# Edits to a nanobody against an Actinomycetota tRNA adenosine deaminase

The surface covered by the binder was a largely acidic patch on a tRNA adenosine deaminase from Actinomycetota. It comprised part of a helix, a short stretch of strand and neighbouring loops, with a few hydrophobic side chains among the carboxylates. The binder was a 114-residue nanobody (VHH), numbered sequentially along its chain rather than by an antibody scheme.

Target sequence, possibly a single domain: MSYFAAAVARGSSGWTAAELDLAGAADIDEVADRLRDLDSEADVSLLFVESDDAYLAILRLDQGEDLRVFGSDSVFAEESRLGALLLGDIKAPALEIDDVTEPPAPVADDDEPPVTEPDIEPVGDPDLLADLGISAHQLLSLCAHEGLMPADVTAEVCQVIGCGDQVEELRE

Starting nanobody: QVQLVESGGGLVQAGGSLRLSCAASGSIERYIRMGWYRQAPGKQRELVAAIKSSGKIKYADSVKGRFTLSRDNAKNTVYLQMNSLKPEDTAVYYCNVNIGRSYWGQGTQVTVSS

A model of the two together, with the target as the first chain:
Amino acid sequence: MSYFAAAVARGSSGWTAAELDLAGAADIDEVADRLRDLDSEADVSLLFVESDDAYLAILRLDQGEDLRVFGSDSVFAEESRLGALLLGDIKAPALEIDDVTEPPAPVADDDEPPVTEPDIEPVGDPDLLADLGISAHQLLSLCAHEGLMPADVTAEVCQVIGCGDQVEELRE
Amino acid sequence: QVQLVESGGGLVQAGGSLRLSCAASGSIERYIRMGWYRQAPGKQRELVAAIKSSGKIKYADSVKGRFTLSRDNAKNTVYLQMNSLKPEDTAVYYCNVNIGRSYWGQGTQVTVSS
Repeated sequence: MSYFAAAVARGSSGWTAAELDLAGAADIDEVADRLRDLDSEADVSLLFVESDDAYLAILRLDQGEDLRVFGSDSVFAEESRLGALLLGDIKAPALEIDDVTEPPAPVADDDEPPVTEPDIEPVGDPDLLADLGISAHQLLSLCAHEGLMPADVTAEVCQVIGCGDQVEELRE
Repeated sequence: QVQLVESGGGLVQAGGSLRLSCAASGSIERYIRMGWYRQAPGKQRELVAAIKSSGKIKYADSVKGRFTLSRDNAKNTVYLQMNSLKPEDTAVYYCNVNIGRSYWGQGTQVTVSS
């Protein structure tokens, strides 16, 4: 199982970023502790976990507390130990999925795939980035788009949030 | 959406006991944690006791041995039995459930007089 885990923390001087090591974490609370420890004074801390070019999970802490979790597909929890660690104890976001009235964001690429319903089951709190500029509908649409890999979704989200340069520097 | 209703708070003399209960709307079969936090005047909210879906329970050091967290799955209710209460336990107690985000009750006052 390969994964990329990027943590960002917003302090008084803006966003800082670091890659986070998830090895040996016993449960999601330990993952949250590692995220908190990156900057104990941050007002917002986010963790983006990209797995197998297929799955995205996002964790959020506010002032080191109030853990919020989103997963792009519940299958991640069923197919991998990492997915079970991050998503195994959360419920599906039934209200946002079943009552989406806004159209998905269009893909800018001219080589659009055929229109098909994506076969994913997002879980957790898709609203966790709304105050940072990414509505639940936007997040769900990005995750459901078959032309986007998890890394593409992270890049798009982080560009809107304002931490895109910091996260991209980690990949080099 | 989950709604949480706390009950069982009140005024009690030091050394006494209270039992808090928290009833959740709907069935909650999966959760990161369920339990109780408290906030005394002028202090930050702190964890008192929480249970994970695995059944593992964590207590704050200050309440270990005196407080007992339990859950009635059939009634979707979590309880906090508080024994040997001290004036330092005076706070507003909040029920909390995290199922990918936190839901909070409105709080119930516990006052322990000396």

All structures were computed, and the effect of each edit was inferred from the predicted interface rather than measured. Each round was made on, and compared with, the current lead, initially the starting nanobody.

## Round 1: Y31V and R33W

Both edits lay in CDR1. Y31 shared a backbone hydrogen bond with target D89, and R33 formed a salt bridge with target D29. With Y31V and R33W installed, the nanobody was predicted to be a far inferior binder, and the lead was kept.

The variant could not be placed reliably on the target. Tryptophan has no charge to pair with D29, a plausible cause, although the valine may also have contributed.

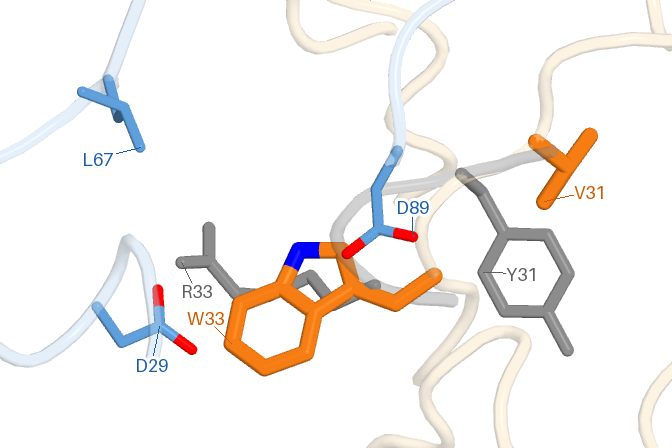
Y31V and R33W, laid onto the earlier design's pose near target D29, L67 and D89, with old side chains gray, new ones orange and target residues blue. Dashes in these pictures mark polar contacts in a single prediction; the text follows the consensus of the predictions, so the two can differ.

## Round 2: Y31F and I32F

Y31, the backbone partner of target D89, and its neighbour I32 both became phenylalanine. I32 had rested against target I28, L67, D89 and I90 and also bonded to the D89 backbone. The predicted outcome for engagement of the target was a large loss, and the edits were dropped.

No dependable binding mode emerged. A rigid ring may have been too large for the mostly hydrophobic space that the isoleucine occupied.

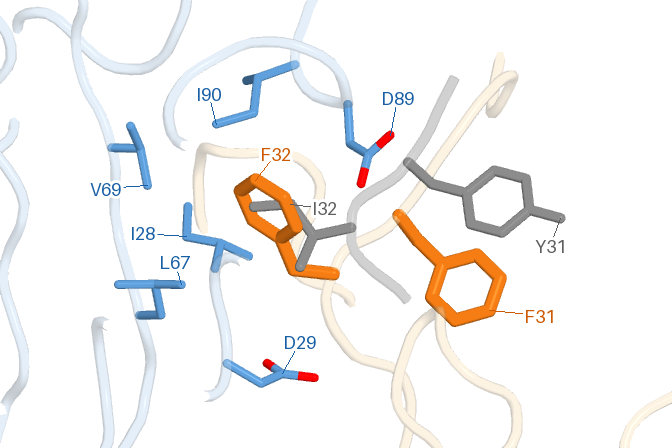
I32F and Y31F beside target I28, L67, V69, D89 and I90.

## Round 3: Y31F and K52T

Y31F, at the backbone contact with target D89, was now paired with K52T in CDR2. K52 had formed salt bridges with target D27 and D29 and lain against D29. The edited binder was expected to form its complex much more readily, and it became the current lead.

T52 hydrogen-bonded to D27 and stayed against D29. Binder S54 gained contact with target A26 and bonded to D27 through both backbone and side chain. F31 only grazed D89, and binder I32 lost its backbone bond there. The short threonine may have let CDR2 settle closer than lysine allowed, although neither edit was tested alone. Since Y31F was tolerated here, I32F was the likelier liability in round 2.

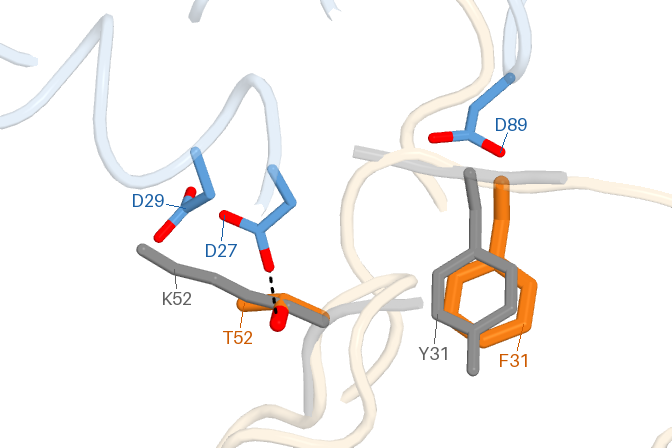
K52T and Y31F near target D27, D29 and D89, with the old binder laid onto the new pose.

## Round 4: F31L and S54G

F31 lightly touched target D89, while S54 lay against target A26 and D27 and hydrogen-bonded to D27. The predicted effect of F31L and S54G on affinity was strongly detrimental, so the lead stood.

The binder adopted a different pose, in which L31 brushed target G88 and D89 and G54 had no lasting contact. Removing the serine hydroxyl probably helped release CDR2 from D27, though the leucine could have shared responsibility.

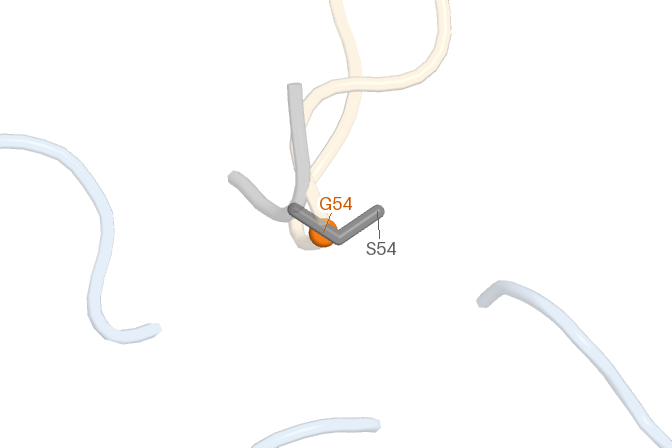
S54G, with the old binder laid onto the new pose and no target residue near enough to be drawn.

## Round 5: S27T, M34L, S53G and G100A

In CDR1, S27 grazed target K91 and M34 had no stable contact. S53 in CDR2 lay against target D89 and hydrogen-bonded to it, and G100 in CDR3 shared a backbone bond with target V69. When the four edits were introduced, the modelled complex was tighter, and all were carried forward.

A100 kept the V69 bond and added contact with target I90 and G124, while binder I32 reached V69. T27 and L34 made no persistent contact, G53 only skimmed target D27 and D89, and binder I99 lost its backbone bond and packing with K91. The alanine methyl may have filled a small gap, but the gain could not be assigned to one edit.

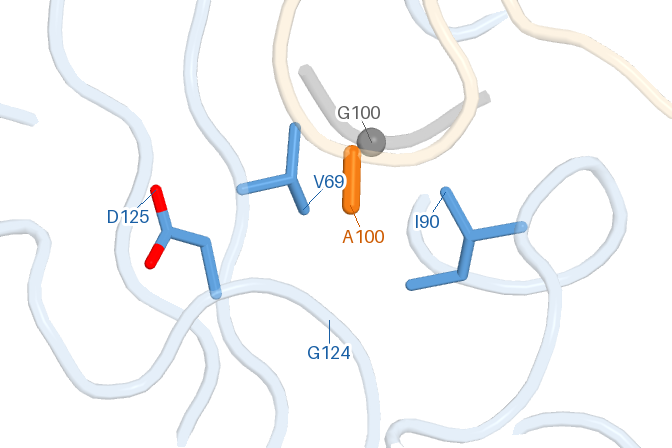
G100A among target V69, I90, G124 and D125.

## Round 6: S54N and A100G

S54 held target A26 and D27, and A100 bonded to target V69 while touching I90 and G124. The predicted grip of the S54N and A100G variant on the target loosened greatly, and it was discarded.

N54 retained a hydrogen bond to D27 but lacked the serine's backbone bond and close packing. G100 kept only the V69 bond, and binder I99 recovered its K91 contacts. A close fit had been lost in both loops, and either loss could have mattered.

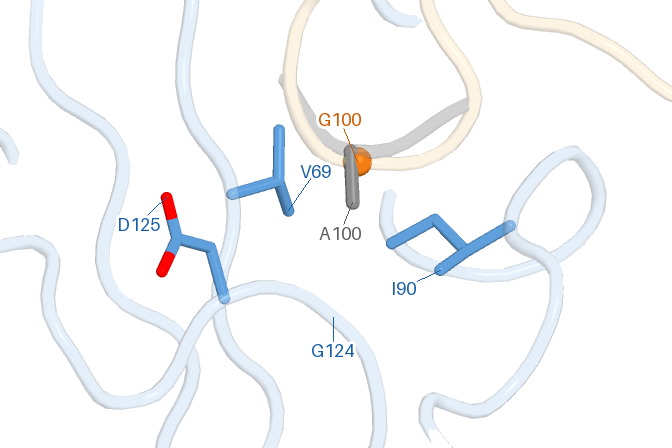
A100G beside target V69, I90, G124 and D125.

## Round 7: F31R, R33N, A100W and R101Y

In the current lead, F31 bonded to the backbone of target D89, and R33 paired with target D29 while lying near the like-charged R36. A100 sat against target V69, I90 and G124, and R101 was near target R68, another positive residue. With all four replaced, the nanobody was predicted to be a much poorer binder and was not retained.

Its position on the target was uncertain. Any relief from charge repulsion was presumably outweighed by losing the D29 salt bridge or by forcing tryptophan into the space of a methyl group.

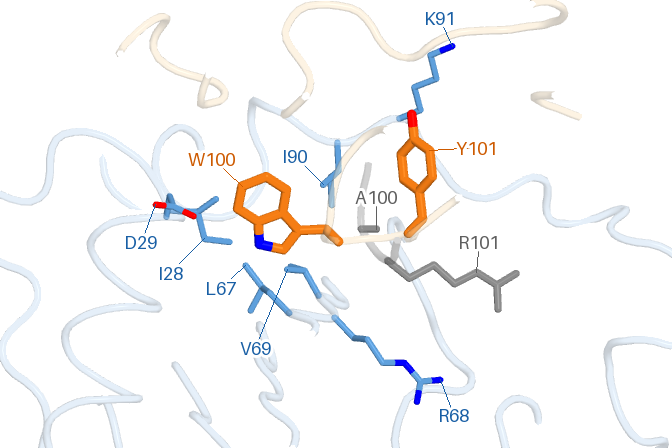
A100W and R101Y, laid onto the earlier design's pose near target L67, R68, V69, I90 and K91.

## Round 8: G53S and N98R

G53 made glancing contact with target D27 and D89, and N98 in CDR3 hydrogen-bonded to the backbone of target L67. For engagement of the target, the computed result of G53S and N98R was a large loss, leaving the lead unchanged.

No trustworthy pose was obtained. Because an earlier lead had accommodated S53, the arginine was the stronger suspect, perhaps being too long to reproduce the short amide's bond.

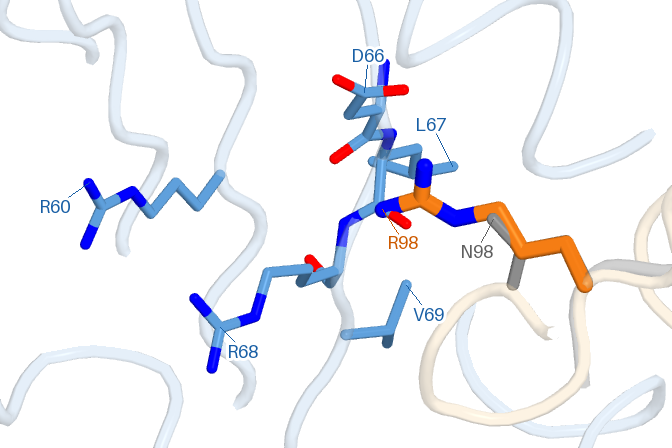
N98R, laid onto the earlier design's pose near target R60, D66, L67, R68 and V69.

## Round 9: S54Y and N98W

Aromatic residues replaced S54, which bonded to target D27 and touched A26, and N98, which bonded to the target L67 backbone. The complex was predicted to form far less readily, and both edits were dropped.

The variant found no well-defined placement. Both original residues made short-range polar contacts, which bulky rings would probably have obstructed.

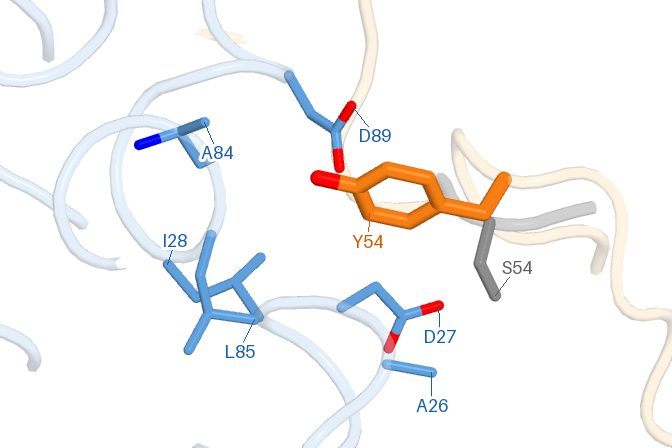
S54Y, laid onto the earlier design's pose near target A26, D27, I28 and D89.

## Round 10: T52I, G53R, A100Y and S102A

T52 bonded to target D27 and lay against D29, while G53 skimmed D27 and D89. A100 contacted target V69, I90 and G124, and S102 brushed target L67. The expected effect on affinity was severely detrimental, and the lead was retained.

The binding mode was unresolved. Isoleucine removed the hydroxyl that could bond to D27, and arginine and tyrosine added bulk at close-fitting positions, so several causes were possible.

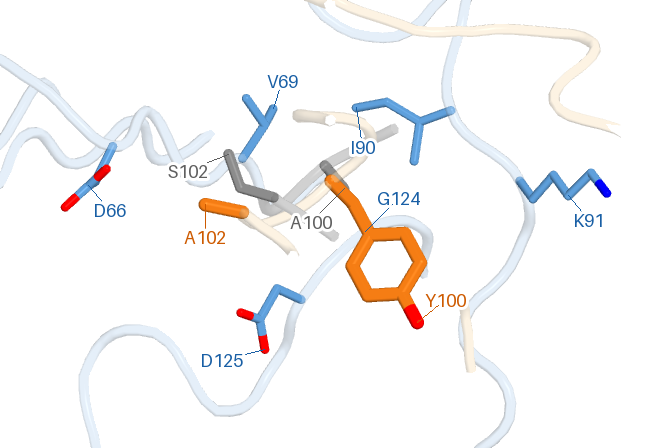
A100Y and S102A near target D66, V69, I90, G124 and D125.

## Round 11: R30H and A100L

R30 in CDR1 rested on target D89, and A100 combined its V69 backbone bond with packing against target I90 and G124. With R30H and A100L introduced, the predicted complex was much weaker, and the variant was set aside.

The pose shifted, leaving H30 only just in reach of D89. L100 touched I90 but lost V69 and G124, while binder I32 and S54 lost contact with target V69 and A26, respectively. Leucine may have pushed CDR3 off the strand, consistent with the results for tryptophan and tyrosine at this position.

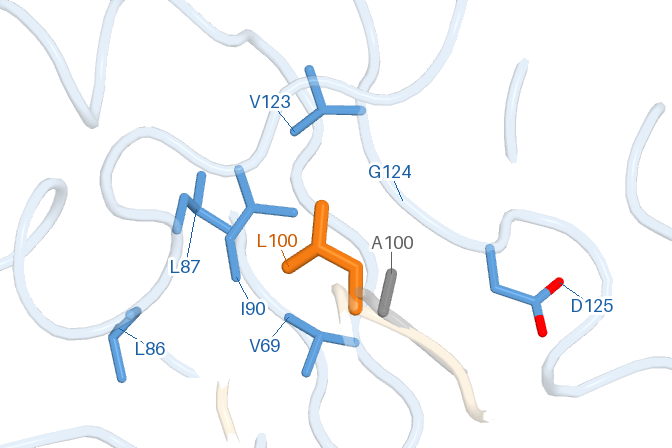
A100L among target V69, L86, L87, I90 and G124.

## Round 12: R30K and I99Q

R30 lay against target D89, and I99 in CDR3 made only marginal contact with target I90 and K91. The modelled grip of the R30K and I99Q variant tightened, and it became the current lead.

K30 rested on I90, Q99 lay along K91 and restored the backbone bond to it, and binder R33 gained packing against target D29. An unbranched polar side chain may have suited the lysine neighbour better than isoleucine did, although the contributions of the two edits were not separated.

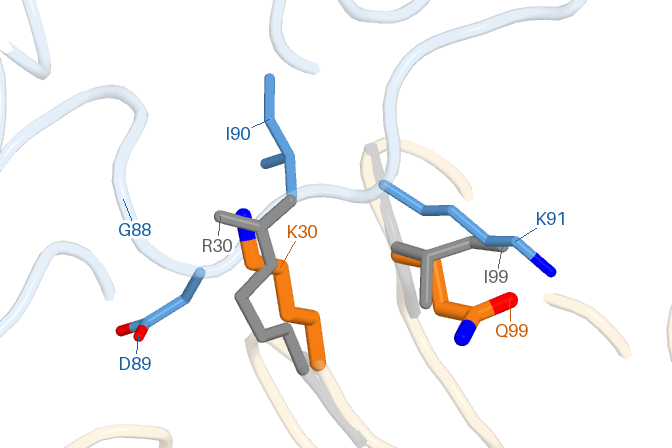
R30K and I99Q beside target G88, D89, I90 and K91.

## Round 13: F31V, R33K, K56R and K58R

F31 bonded to the target D89 backbone, and R33 packed and paired with target D29. In CDR2, K56 grazed target E30, and K58 formed salt bridges with target D29 and D33. With these edits installed, the nanobody was predicted to be a markedly inferior binder, so the lead stood.

K33 and R58 preserved the salt bridges, and R56 added others to target D27 and D29. However, V31 lost the backbone bond, K33 no longer packed on D29, and binder K30 moved from target I90 to D89. Binder I32 and S54 also lost target L67 and A26, respectively. Extra charge pairing apparently did not compensate for a poorer fit.

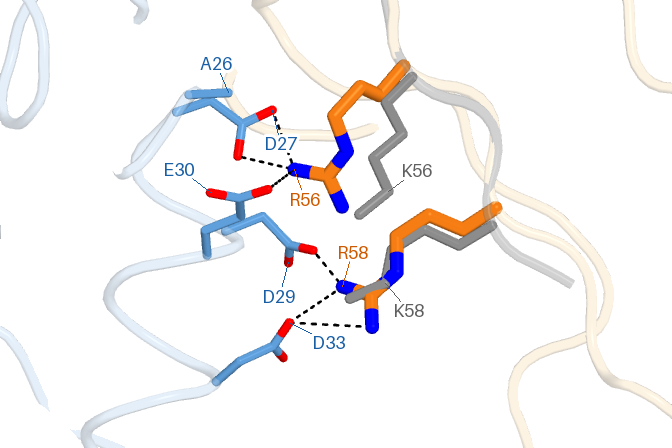
K58R and K56R near target D27, D29, E30 and D33.

## Round 14: I32N and R33Y

I32 nestled among target I28, L67 and I90, and R33 held its salt bridge to target D29. The predicted consequence of I32N and R33Y for engagement was a large loss, and neither was kept.

The variant had no reliable pose. A polar amide among hydrophobic residues and the removal of the charge facing D29 were both plausible causes.

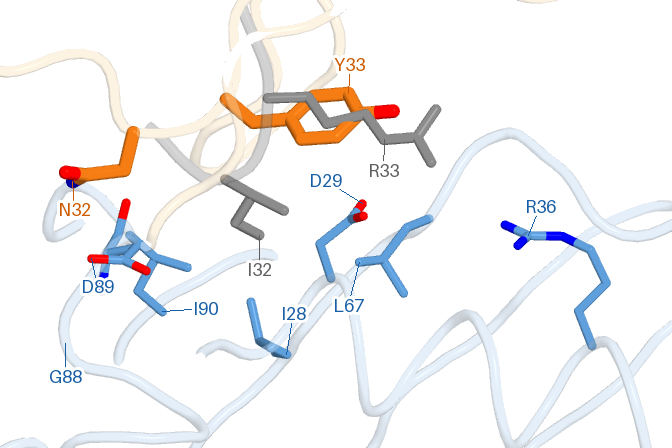
I32N and R33Y, laid onto the earlier design's pose near target I28, D29, R36, L67 and I90.

## Round 15: K56R and N98D

K56 lightly touched target E30, and N98 bonded to the target L67 backbone. After K56R and N98D, the complex was expected to form much less readily, and the lead was unchanged.

No convincing placement was found. Aspartate resembles asparagine in size but cannot donate a side-chain hydrogen bond, and it brought negative charge to an acidic surface. K56R had also appeared in round 13, however, and could not be excluded as a cause.

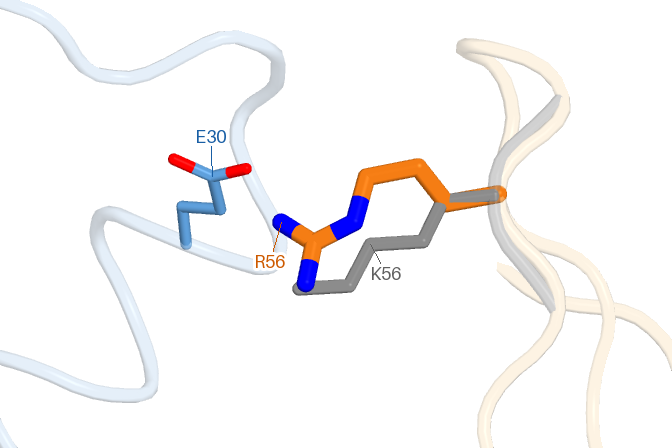
K56R, laid onto the earlier design's pose near target E30.

## The best design and what the target favored

The best design was the lead from round 12, which carried S27T, R30K, Y31F, M34L, K52T, S53G, I99Q and G100A. It was predicted to bind far better than the starting nanobody, and its interface was modelled with confidence.

Final nanobody: QVQLVESGGGLVQAGGSLRLSCAASGTIEKFIRLGWYRQAPGKQRELVAAITGSGKIKYADSVKGRFTLSRDNAKNTVYLQMNSLKPEDTAVYYCNVNQARSYWGQGTQVTVSS

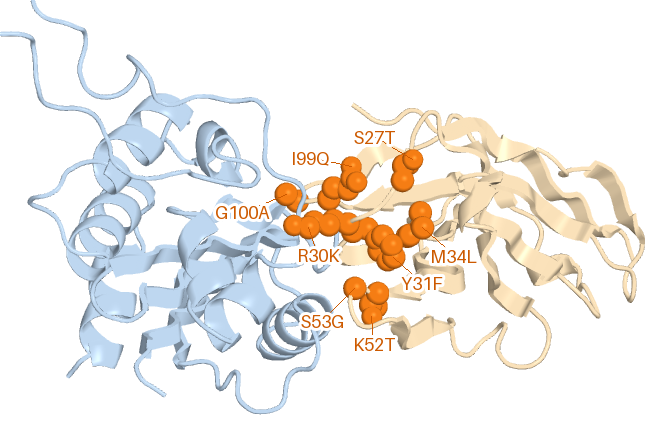
The final complex, with the target pale blue, the binder pale orange and side chains that differ from the start as orange spheres.

Because edits always came in groups, the preferences at single positions remained inferences. At target A26, D27 and D29, the predictions favored small hydroxyl-bearing residues, binder T52 and S54, with positive R33 and K58 pairing with target D29 and D33. They favored a medium aliphatic residue, I32, against target I28, L67 and I90, flanked by F31 at the D89 backbone and K30 on I90.

In CDR3, the predictions favored a neutral amide, N98, at the target L67 backbone and Q99 along target K91. Position 100 appeared to suit alanine, which reached target I90 and G124 while preserving the V69 backbone bond, and R101 paired with target D125.

The predictions disfavored variants with bulky residues at binder positions 32, 54, 98 or 100, a polar residue at 32, an acid at 98, or any tested replacement of R33. Despite the acidity of the surface, they favored close fit and intact backbone hydrogen bonds over additional salt bridges.